# Side-chain swaps in an antibody Fv against Group-specific protein

The target is Group-specific protein: MRLEYRLNDEAKQYPALWNYADISVSEAVARMTCEYFIKEGDTYVVTATAMDPDRTAVLYVQKETFFDDPSEPTYSHIGFEIRELQGADSILIESKDVWNHEEILSSLHSDILYIQRNGMPMEFTLDSREIDEDRKCYVYYGKFTGEHR

The starting Fv, with heavy (HC) and light (LC) chains each numbered sequentially: VH: EVQLQESGPSLVKPSQTLSLTCSVTGDSIHLRLWSWIRKFPGNKLEYMGYITRSGNTFYHPSLKSRISITRDTSKNQHYLQLSSVTTEDTATYYCANLSRGYWGEGTLVTVSA VL: DIVLTQSPATLSVTPGDSVSLSCRASQSVGNRLHWYQQKSHESPRLLIKYANTLMSGIPSRFSGSGSGTDFTLSINSVETEDFGMYFCQQGLSDPVTFGGGTKLEIK

Modelled complex:
């Protein structure tokens, strides 16, 4: 299916910034779930999603520019990171490199994950999600609640 | 460019609630987390807590019974409330985003009878 | 809480001197150690993130080193605008904590 990122700028009639002519439905769903999109050193914040009449998935974005930590890992296929938000930093809790989007969709879409810590499945709640094309990964940002299952 | 500005009363009486507003201007939509920090006389910095873009909060354990951090996304503002203040709460209060190093100008709050 | 101990408390120097400021953590913080400058009546200014990454717009005479528990901020050829307070800050574990500071003053 076709997917486009369009600048959320009515005065410019929402110009397409990036387009993907032939992506899987699973990738389109994963991207549409993410509030943030990183490409070529820029961060884009997704403000709305839509399906156009021609069945194009559309993500409307605002562009932001900032510097990130250059030492963060890059993935070979599809990275999936779980990161805990802290007051100053985000802390990598776990990561994996998977072969297809189907392997991460249920986790990426979930409001709650259970993460093994010291043999206990600890409750981890969603804050936000990101696709980082520069690192080839999705990032699930959240916080441990202190509860366990 | 992101700008932060604290506002609120500069004088608060003991036992009252200190209420401060952080107003954020500029291209701030990508920022995920907003902190409150205070600096005591003698240059000691104390982290107070944060609120995330999604509304999740963290409070320093020593303040947890007295602190509330809230936000109004339509006004691009974040709020600090600290109840039951004493003279030991006299400090300069900052709002900040620590990941990018953005700090407000700070506002001195004096607690005295 | 992770305690950050800065030394020396005060460092008196002449412009042109090179200096090193120490920050020691009570437990490992990996590279999650950041450095700030604060001049009188100003807000803290982030100099270095992740122990050794210089922030945009910060002069190259500033550098950072260390990992784990021992960290150093170095200033090559101190300039008159460099005088003020310097704080380290850890970001590994909430609550965020700051060091007690080092005052860099003119002699």
């Amino acid at each position: 299916m076709r997917l486009e990122y369009r600048l959320n700028d009515e005065a410019k009639q929402y110009p397409a910034l990036w387009n993907y002519a032939d992506i899987s439905v699973s990738e389109a769903v994963a991207r549409m779930t993410c509030e943030y999109f990183i490409k070529e050193g820029d961060t884009y914040v997704v403000t709305a999603t839509a399906m156009d009449p021609d069945r194009t998935a559309v993500l409307y974005v605002q562009k932001e520019t900032f510097f990130d930590d250059p030492s963060e890992p890059t993935y070979s296929h599809i990275g999936f990171e779980i990161r805990e938000l802290q007051g100053a930093d985000s802390i990598l809790i776990e990561s994996k490199d998977v072969w297809n989007h189907e392997e991460i969709l249920s986790s990426l879409h979930s409001d709650i994950l259970y993460i093994q810590r010291n043999g206990m499945p600890m409750e981890f709640t969603l804050d936000s999600r990101e696709i980082d094309e520069d690192r080839k990964c999705y990032v699930y940002y959240g916080k441990f609640t202190g509860e366990h299952r | 460019e992101v700008q932060l500005q604290e506002s609120g009363p500069s004088l608060v009486k003991p036992s009252q609630t200190l209420s401060l507003t952080c107003s954020v201007t500029g291209d701030s939509i990508h920022l995920r987390l907003w902190s409150w920090i205070r600096k005591f006389p003698g240059n000691k910095l104390e982290y107070m807590g944060y609120i995330t873009r999604s509304g999740n909060t963290f409070y320093h354990p020593s303040l947890k019974s007295r602190i509330s951090i809230t936000r109004d996304t339509s006004k691009n503002q974040h709020y600090l409330q600290l109840s039951s203040v004493t003279t030991e709460d006299t400090a300069t209060y900052y709002c900040a985003n620590l990941s990018r190093g953005y700090w407000g100008e700070g506002t001195l709050v004096t607690v005295s009878a | 809480d992770i305690v950050l101990t800065q030394s020396p408390a005060t460092l008196s120097v002449t412009p042109g001197d090179s200096v090193s400021l120490s920050c020691r953590a009570s437990q490992s913080v990996g590279n999650r150690l950041h450095w700030y400058q604060q001049k009188s009546h100003e807000s803290p200014r982030l100099l270095i993130k992740y122990a050794n990454t210089l922030m945009s717009g910060i002069p190259s005479r500033f550098s950072g080193s260390g990992s784990g528990t021992d960290f150093t901020l170095s200033i090559n050829s101190v300039e008159t605008e460099d005088f003020g307070m310097y704080f380290c800050q850890q970001g590994l574990s909430d609550p965020v904590t700051f060091g007690g500071g080092t005052k860099l003053e003119i002699k």

Every structure and binding outcome here is a computed prediction, and none has been measured.

1. Which way does binding move with LC R32F+H34Y+V96W? Sharply downward, the prediction says. In the starting design, our first template, LC Arg32 forms a salt bridge with target Asp89, LC His34 hydrogen-bonds to the same residue, and LC Val96 rests on target Gly87. The mutant cannot be placed reliably, so we can only infer that three aromatic rings crowd this loop or deprive it of polar partners.

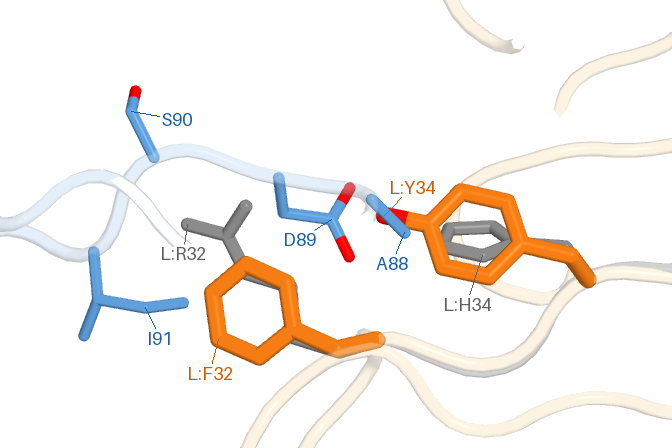
LC R32F+H34Y laid onto the template's pose, with old side chains gray, new ones orange, and target Ala88, Asp89, Ser90 and Ile91 blue. In every panel, a dashed line is a polar contact in that particular model; a bond that most other predictions lack is treated as absent in the text.

2. Would you expect HC R32K + LC G91R to destabilise the complex? Yes, it is likely much less stable, and the template stays. HC Arg32 touches target Tyr36 and Tyr141 and pairs with Glu130, while LC Gly91 grazes the target loop around Ala88. No trustworthy pose emerges for the mutant. A long, charged arginine may not fit beside that loop, though either swap could be responsible.

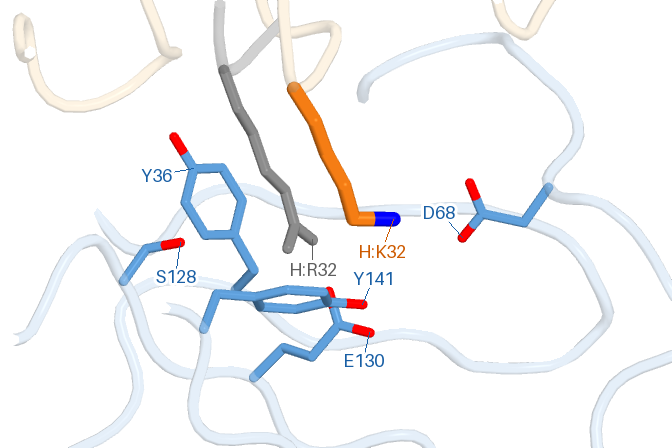
HC R32K near target Tyr36, Glu130 and Tyr141.

3. Could HC H30R+S54G give a tighter hold? Yes, a tighter hold is predicted, and this becomes the template. HC Arg30 keeps the histidine's contact with target Val45 and adds a backbone hydrogen bond to Tyr36. HC Gly54 bonds to target Asp127 as the serine did, now using its backbone. HC Ser28 settles against target Glu64, and HC Leu31 against target Tyr36 and Thr43. These gains apparently outweigh HC Arg32 losing its salt bridge and tyrosine packing.

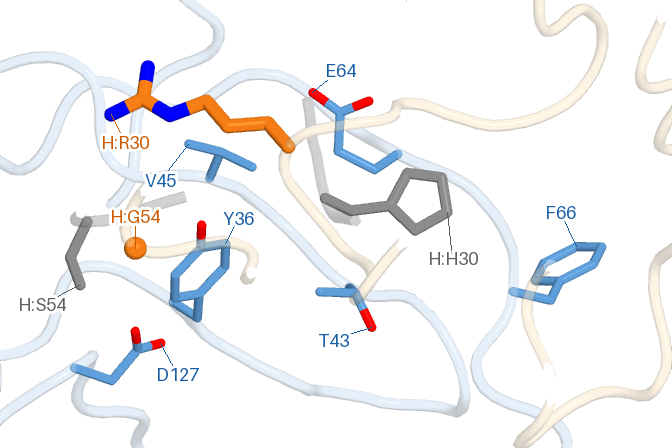
HC H30R+S54G with target Tyr36, Val45, Glu64 and Asp127.

4. Is binding gained or reduced with LC R32K+L92E? Reduced, by prediction, so neither swap is kept. LC Lys32 lies against target Asp89 and Ile91 but lacks the arginine's salt bridge to Asp89 and hydrogen bond to the Ser90 backbone. LC Glu92, peripheral like the leucine before it, brings a negative charge near target Asp89, which may add to the cost.

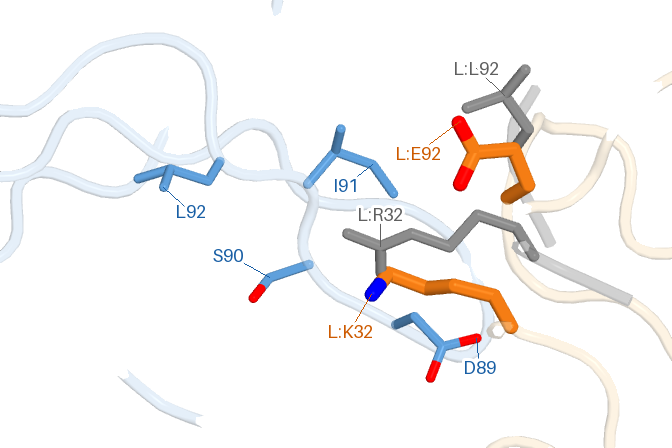
LC R32K+L92E beside target Asp89, Ser90 and Ile91.

5. Does HC T52S + LC G91V hurt binding? No, it is predicted to help, and both swaps enter the template. HC Ser52 preserves the threonine's hydrogen bond to target Asp127 while giving up contact with Leu85. LC Val91 packs against target Ala88, which glycine scarcely reached, and HC Ser99 now meets target Asp89. Filling a small gap plausibly pays, even though LC Arg32 loses its salt bridge.

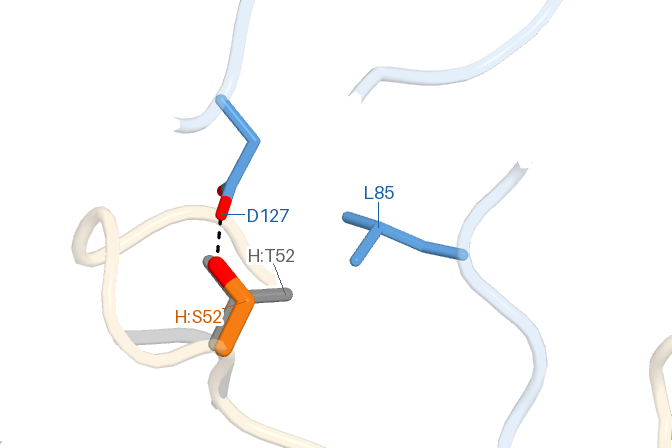
HC T52S with target Leu85 and Asp127.

6. In which direction does HC R32S+R53F shift binding? Predicted binding deteriorates greatly, and the template stands. HC Arg32 by now only brushes target Phe66 and Phe67. HC Arg53, however, lies against target Tyr36 and Tyr141, hydrogen-bonds to Ser128 and pairs with Glu130. Phenylalanine can make neither polar link, so it is the likelier culprit, but the mutant has no dependable pose to check.

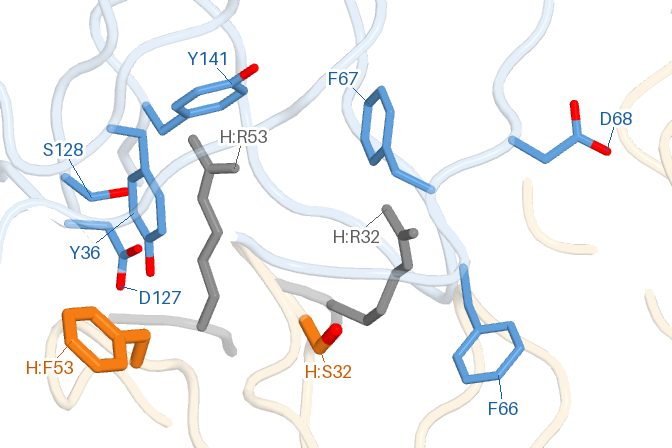
HC R32S+R53F among target Tyr36, Phe66, Ser128 and Tyr141.

7. Should HC L31I + LC D94I make the complex less stable? No, modelled stability stays about the same, and the template is unchanged. HC Ile31 covers target Tyr36, Thr43 and Glu64 just as leucine does. LC Ile94 gives up the aspartate's salt bridge to target Lys143 and hydrogen bond to Gly87, yet still holds Gln86 through packing and a backbone bond. A new backbone bond from HC Thr57 to target Lys143 may compensate.

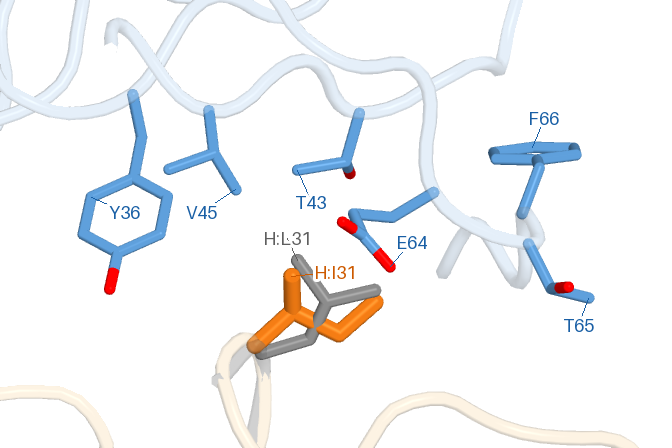
HC L31I against target Tyr36, Thr43 and Glu64.

8. Might HC G26D+Y50F+S99L tighten the grip? No, a looser grip is predicted, and the mutant is dropped. HC position 26 has no lasting target contact either way. HC Phe50 keeps the tyrosine's contact with target Gly87 and adds Gln86 and Lys143. HC Leu99 packs against target Ala88 and Asp89 but lacks the serine's backbone bond to Ala88. With so much packing gained, the contacts do not readily explain the decline.

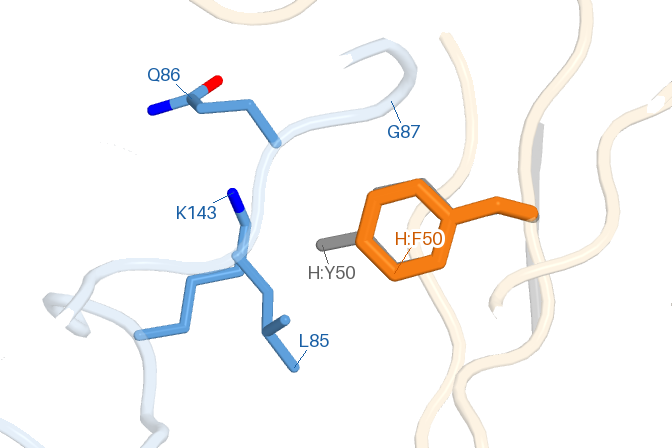
HC Y50F near target Gln86, Gly87 and Lys143.

9. Do we gain or lose binding with HC L31I+G101N + LC M55Q? We gain, according to the prediction, and all three swaps join the template. HC Ile31 again matches leucine on target Tyr36, Thr43 and Glu64. Neither HC position 101 nor LC position 55 steadily touches the target, before or after, and HC Ser99 loses its packing against target Asp89. The contacts leave this gain unexplained, though an indirect effect on the binder's loops is possible.

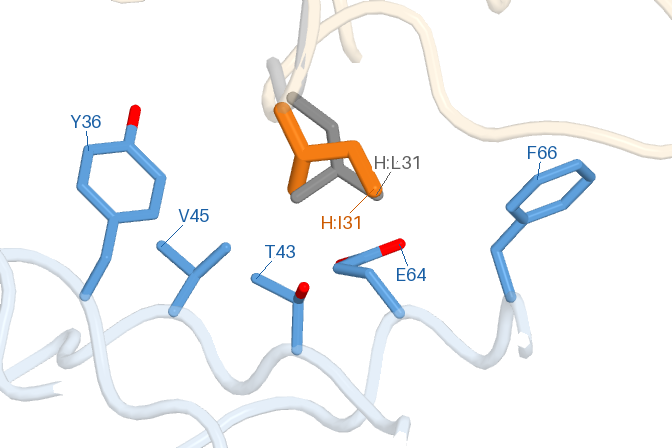
HC L31I with target Tyr36, Thr43, Val45 and Glu64.

10. Will binding suffer with HC R30Y+F58P? Yes, predicted binding suffers badly, so we keep the template. There, HC Arg30 pairs with target Glu64, hydrogen-bonds to Gln62 and Tyr36, and covers Val45. HC Tyr30 merely skims target Glu64 and Thr65, and its neighbours lose contacts too. HC Pro58 touches target Lys143, which phenylalanine did not, but proline may also distort the binder's backbone.

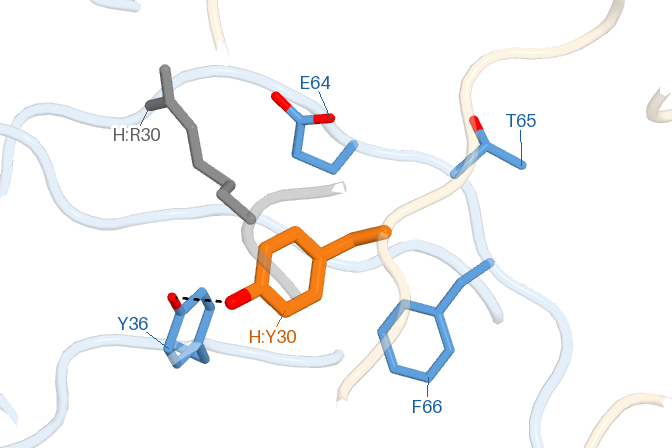
HC R30Y near target Tyr36, Glu64 and Thr65, with the template laid onto the mutant's pose.

11. Does binding go up or down with HC F58D+R100N? Far down in the prediction, and both swaps are discarded. HC Asp58 gains a contact with target Lys143, but HC Asn100 loses the arginine's packing against target Phe66. Arginine's long chain and flat, charged tip suit an aromatic ring, and asparagine is probably too short to substitute.

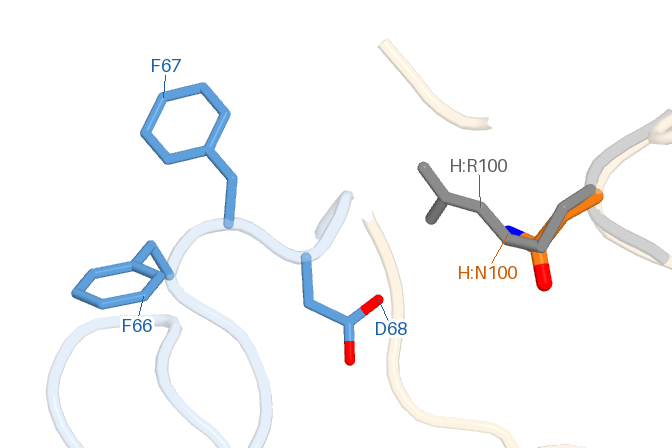
HC R100N with target Phe66, Phe67 and Asp68.

12. Would HC Y50P + LC V96I destabilise the complex? Yes, severe destabilisation is predicted, and the template remains. HC Pro50 loses the tyrosine's contact with target Gly87, whereas LC Ile96 keeps the valine's contact there and adds Ala88. Removing a ring and constraining the backbone makes proline the stronger suspect, although the pair does not separate the effects.

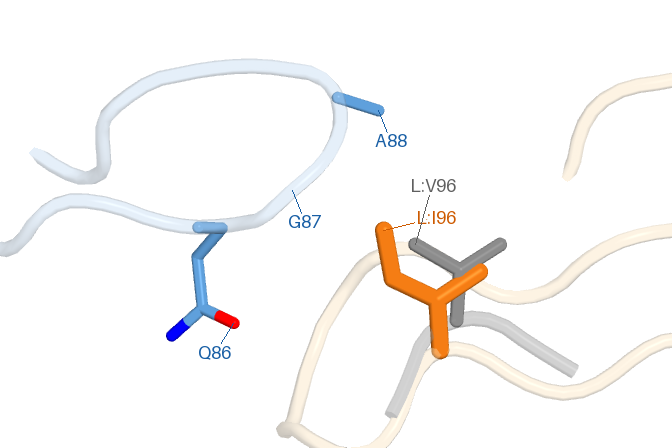
LC V96I beside target Gln86, Gly87 and Ala88.

13. Can HC S28I+R53E strengthen the hold? No, the computed hold is far looser, and neither swap survives. HC Ile28 cannot make the serine's hydrogen bond to target Glu64. HC Glu53 still meets target Tyr36, but forfeits the arginine's links to Ser128, Glu130 and Tyr141 and sits close to Asp127. Charge repulsion on this acidic patch is a reasonable inference.

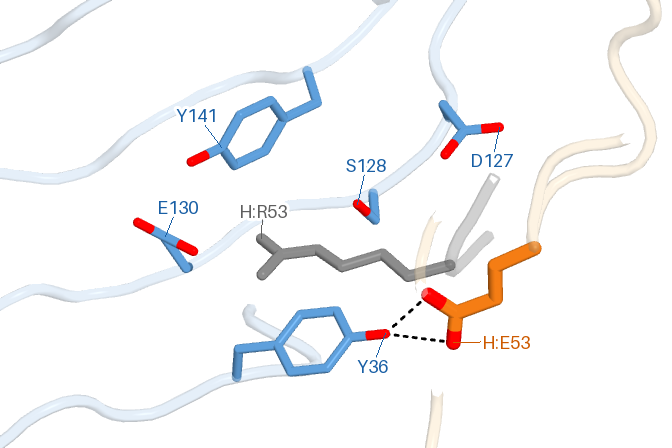
HC R53E among target Tyr36, Asp127, Ser128, Glu130 and Tyr141.

14. Is binding gained or reduced with HC R30H+R100N + LC D94E? Greatly reduced, as modelled, so the template holds. HC His30 packs against target Tyr36, Thr43 and Glu64 without the arginine's polar links, and HC Ile31 loses those same three partners. HC Asn100 again misses target Phe66. LC Glu94 stays on target Gln86 and gains a salt bridge to Lys143, evidently without rescuing the mutant.

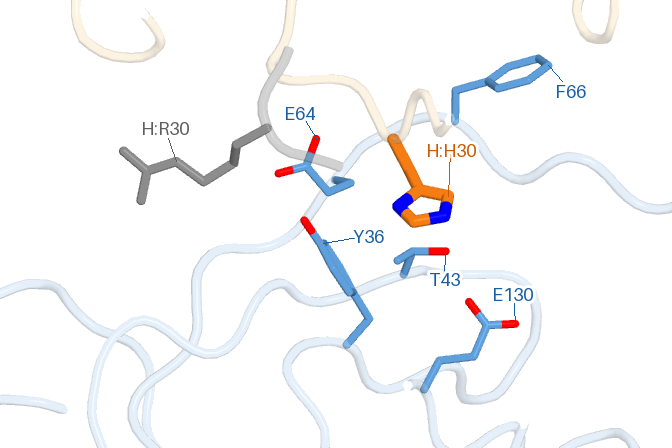
HC R30H near target Tyr36, Thr43 and Glu64, with the template laid onto the mutant's pose.

15. Does HC D27H + LC R32S harm binding? Yes, the predicted harm is large, and the mutant is set aside. HC His27 reaches target Phe67, where aspartate had no steady partner. LC Ser32, though, loses the arginine's hydrogen bond to the target Asp89 backbone, and LC Tyr50 loses its bond to that residue as well. Serine seems too short to secure this loop.

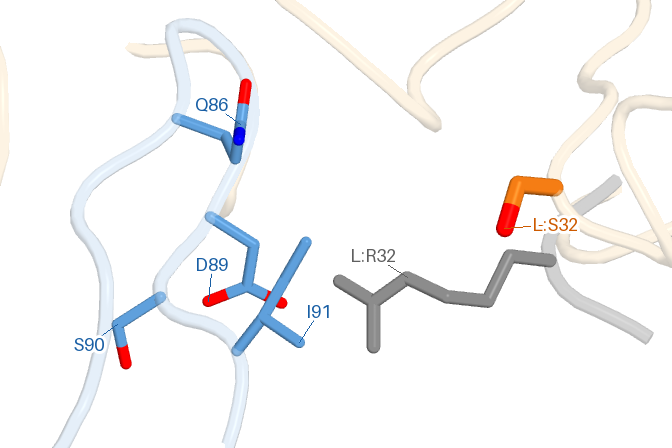
LC R32S with target Gln86, Asp89, Ser90 and Ile91.

The best design carries HC H30R+L31I+T52S+S54G+G101N and LC M55Q+G91V, and is predicted to bind far better than the start: VH: EVQLQESGPSLVKPSQTLSLTCSVTGDSIRIRLWSWIRKFPGNKLEYMGYISRGGNTFYHPSLKSRISITRDTSKNQHYLQLSSVTTEDTATYYCANLSRNYWGEGTLVTVSA VL: DIVLTQSPATLSVTPGDSVSLSCRASQSVGNRLHWYQQKSHESPRLLIKYANTLQSGIPSRFSGSGSGTDFTLSINSVETEDFGMYFCQQVLSDPVTFGGGTKLEIK

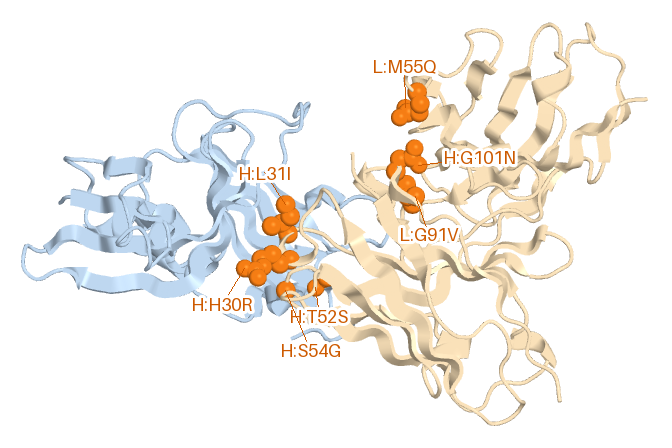
The final complex, with the target pale blue, the binder pale orange and the changed side chains as orange spheres.

So what does this target want? On its strands, the predictions favor arginine at HC 30, facing target Gln62 and Glu64, and at HC 53, facing target Glu130, Tyr36 and Tyr141. They also favor leucine or isoleucine at HC 31, and small hydrogen-bonding residues: HC Ser28 at target Glu64, and HC Ser52, Gly54 and Asn56 around target Asp127.

On the target's loops, the predictions favor nonpolar packing against Gly87 and Ala88, supplied by HC Leu33, Tyr50 and Leu98 and LC Val91 and Val96. Target Asp89 takes hydrogen bonds from LC Arg32 and Tyr50, and target Phe66 suits the long HC Arg100. LC 94 appears more tolerant, accepting aspartate or isoleucine at target Gln86.

The predictions disfavor replacing those four arginines, placing acids near target Asp89 or Asp127, crowding the Gly87 to Asp89 stretch with bulky side chains, and putting proline at HC 50 or 58. Because every mutant combines swaps, each single-position preference remains an inference.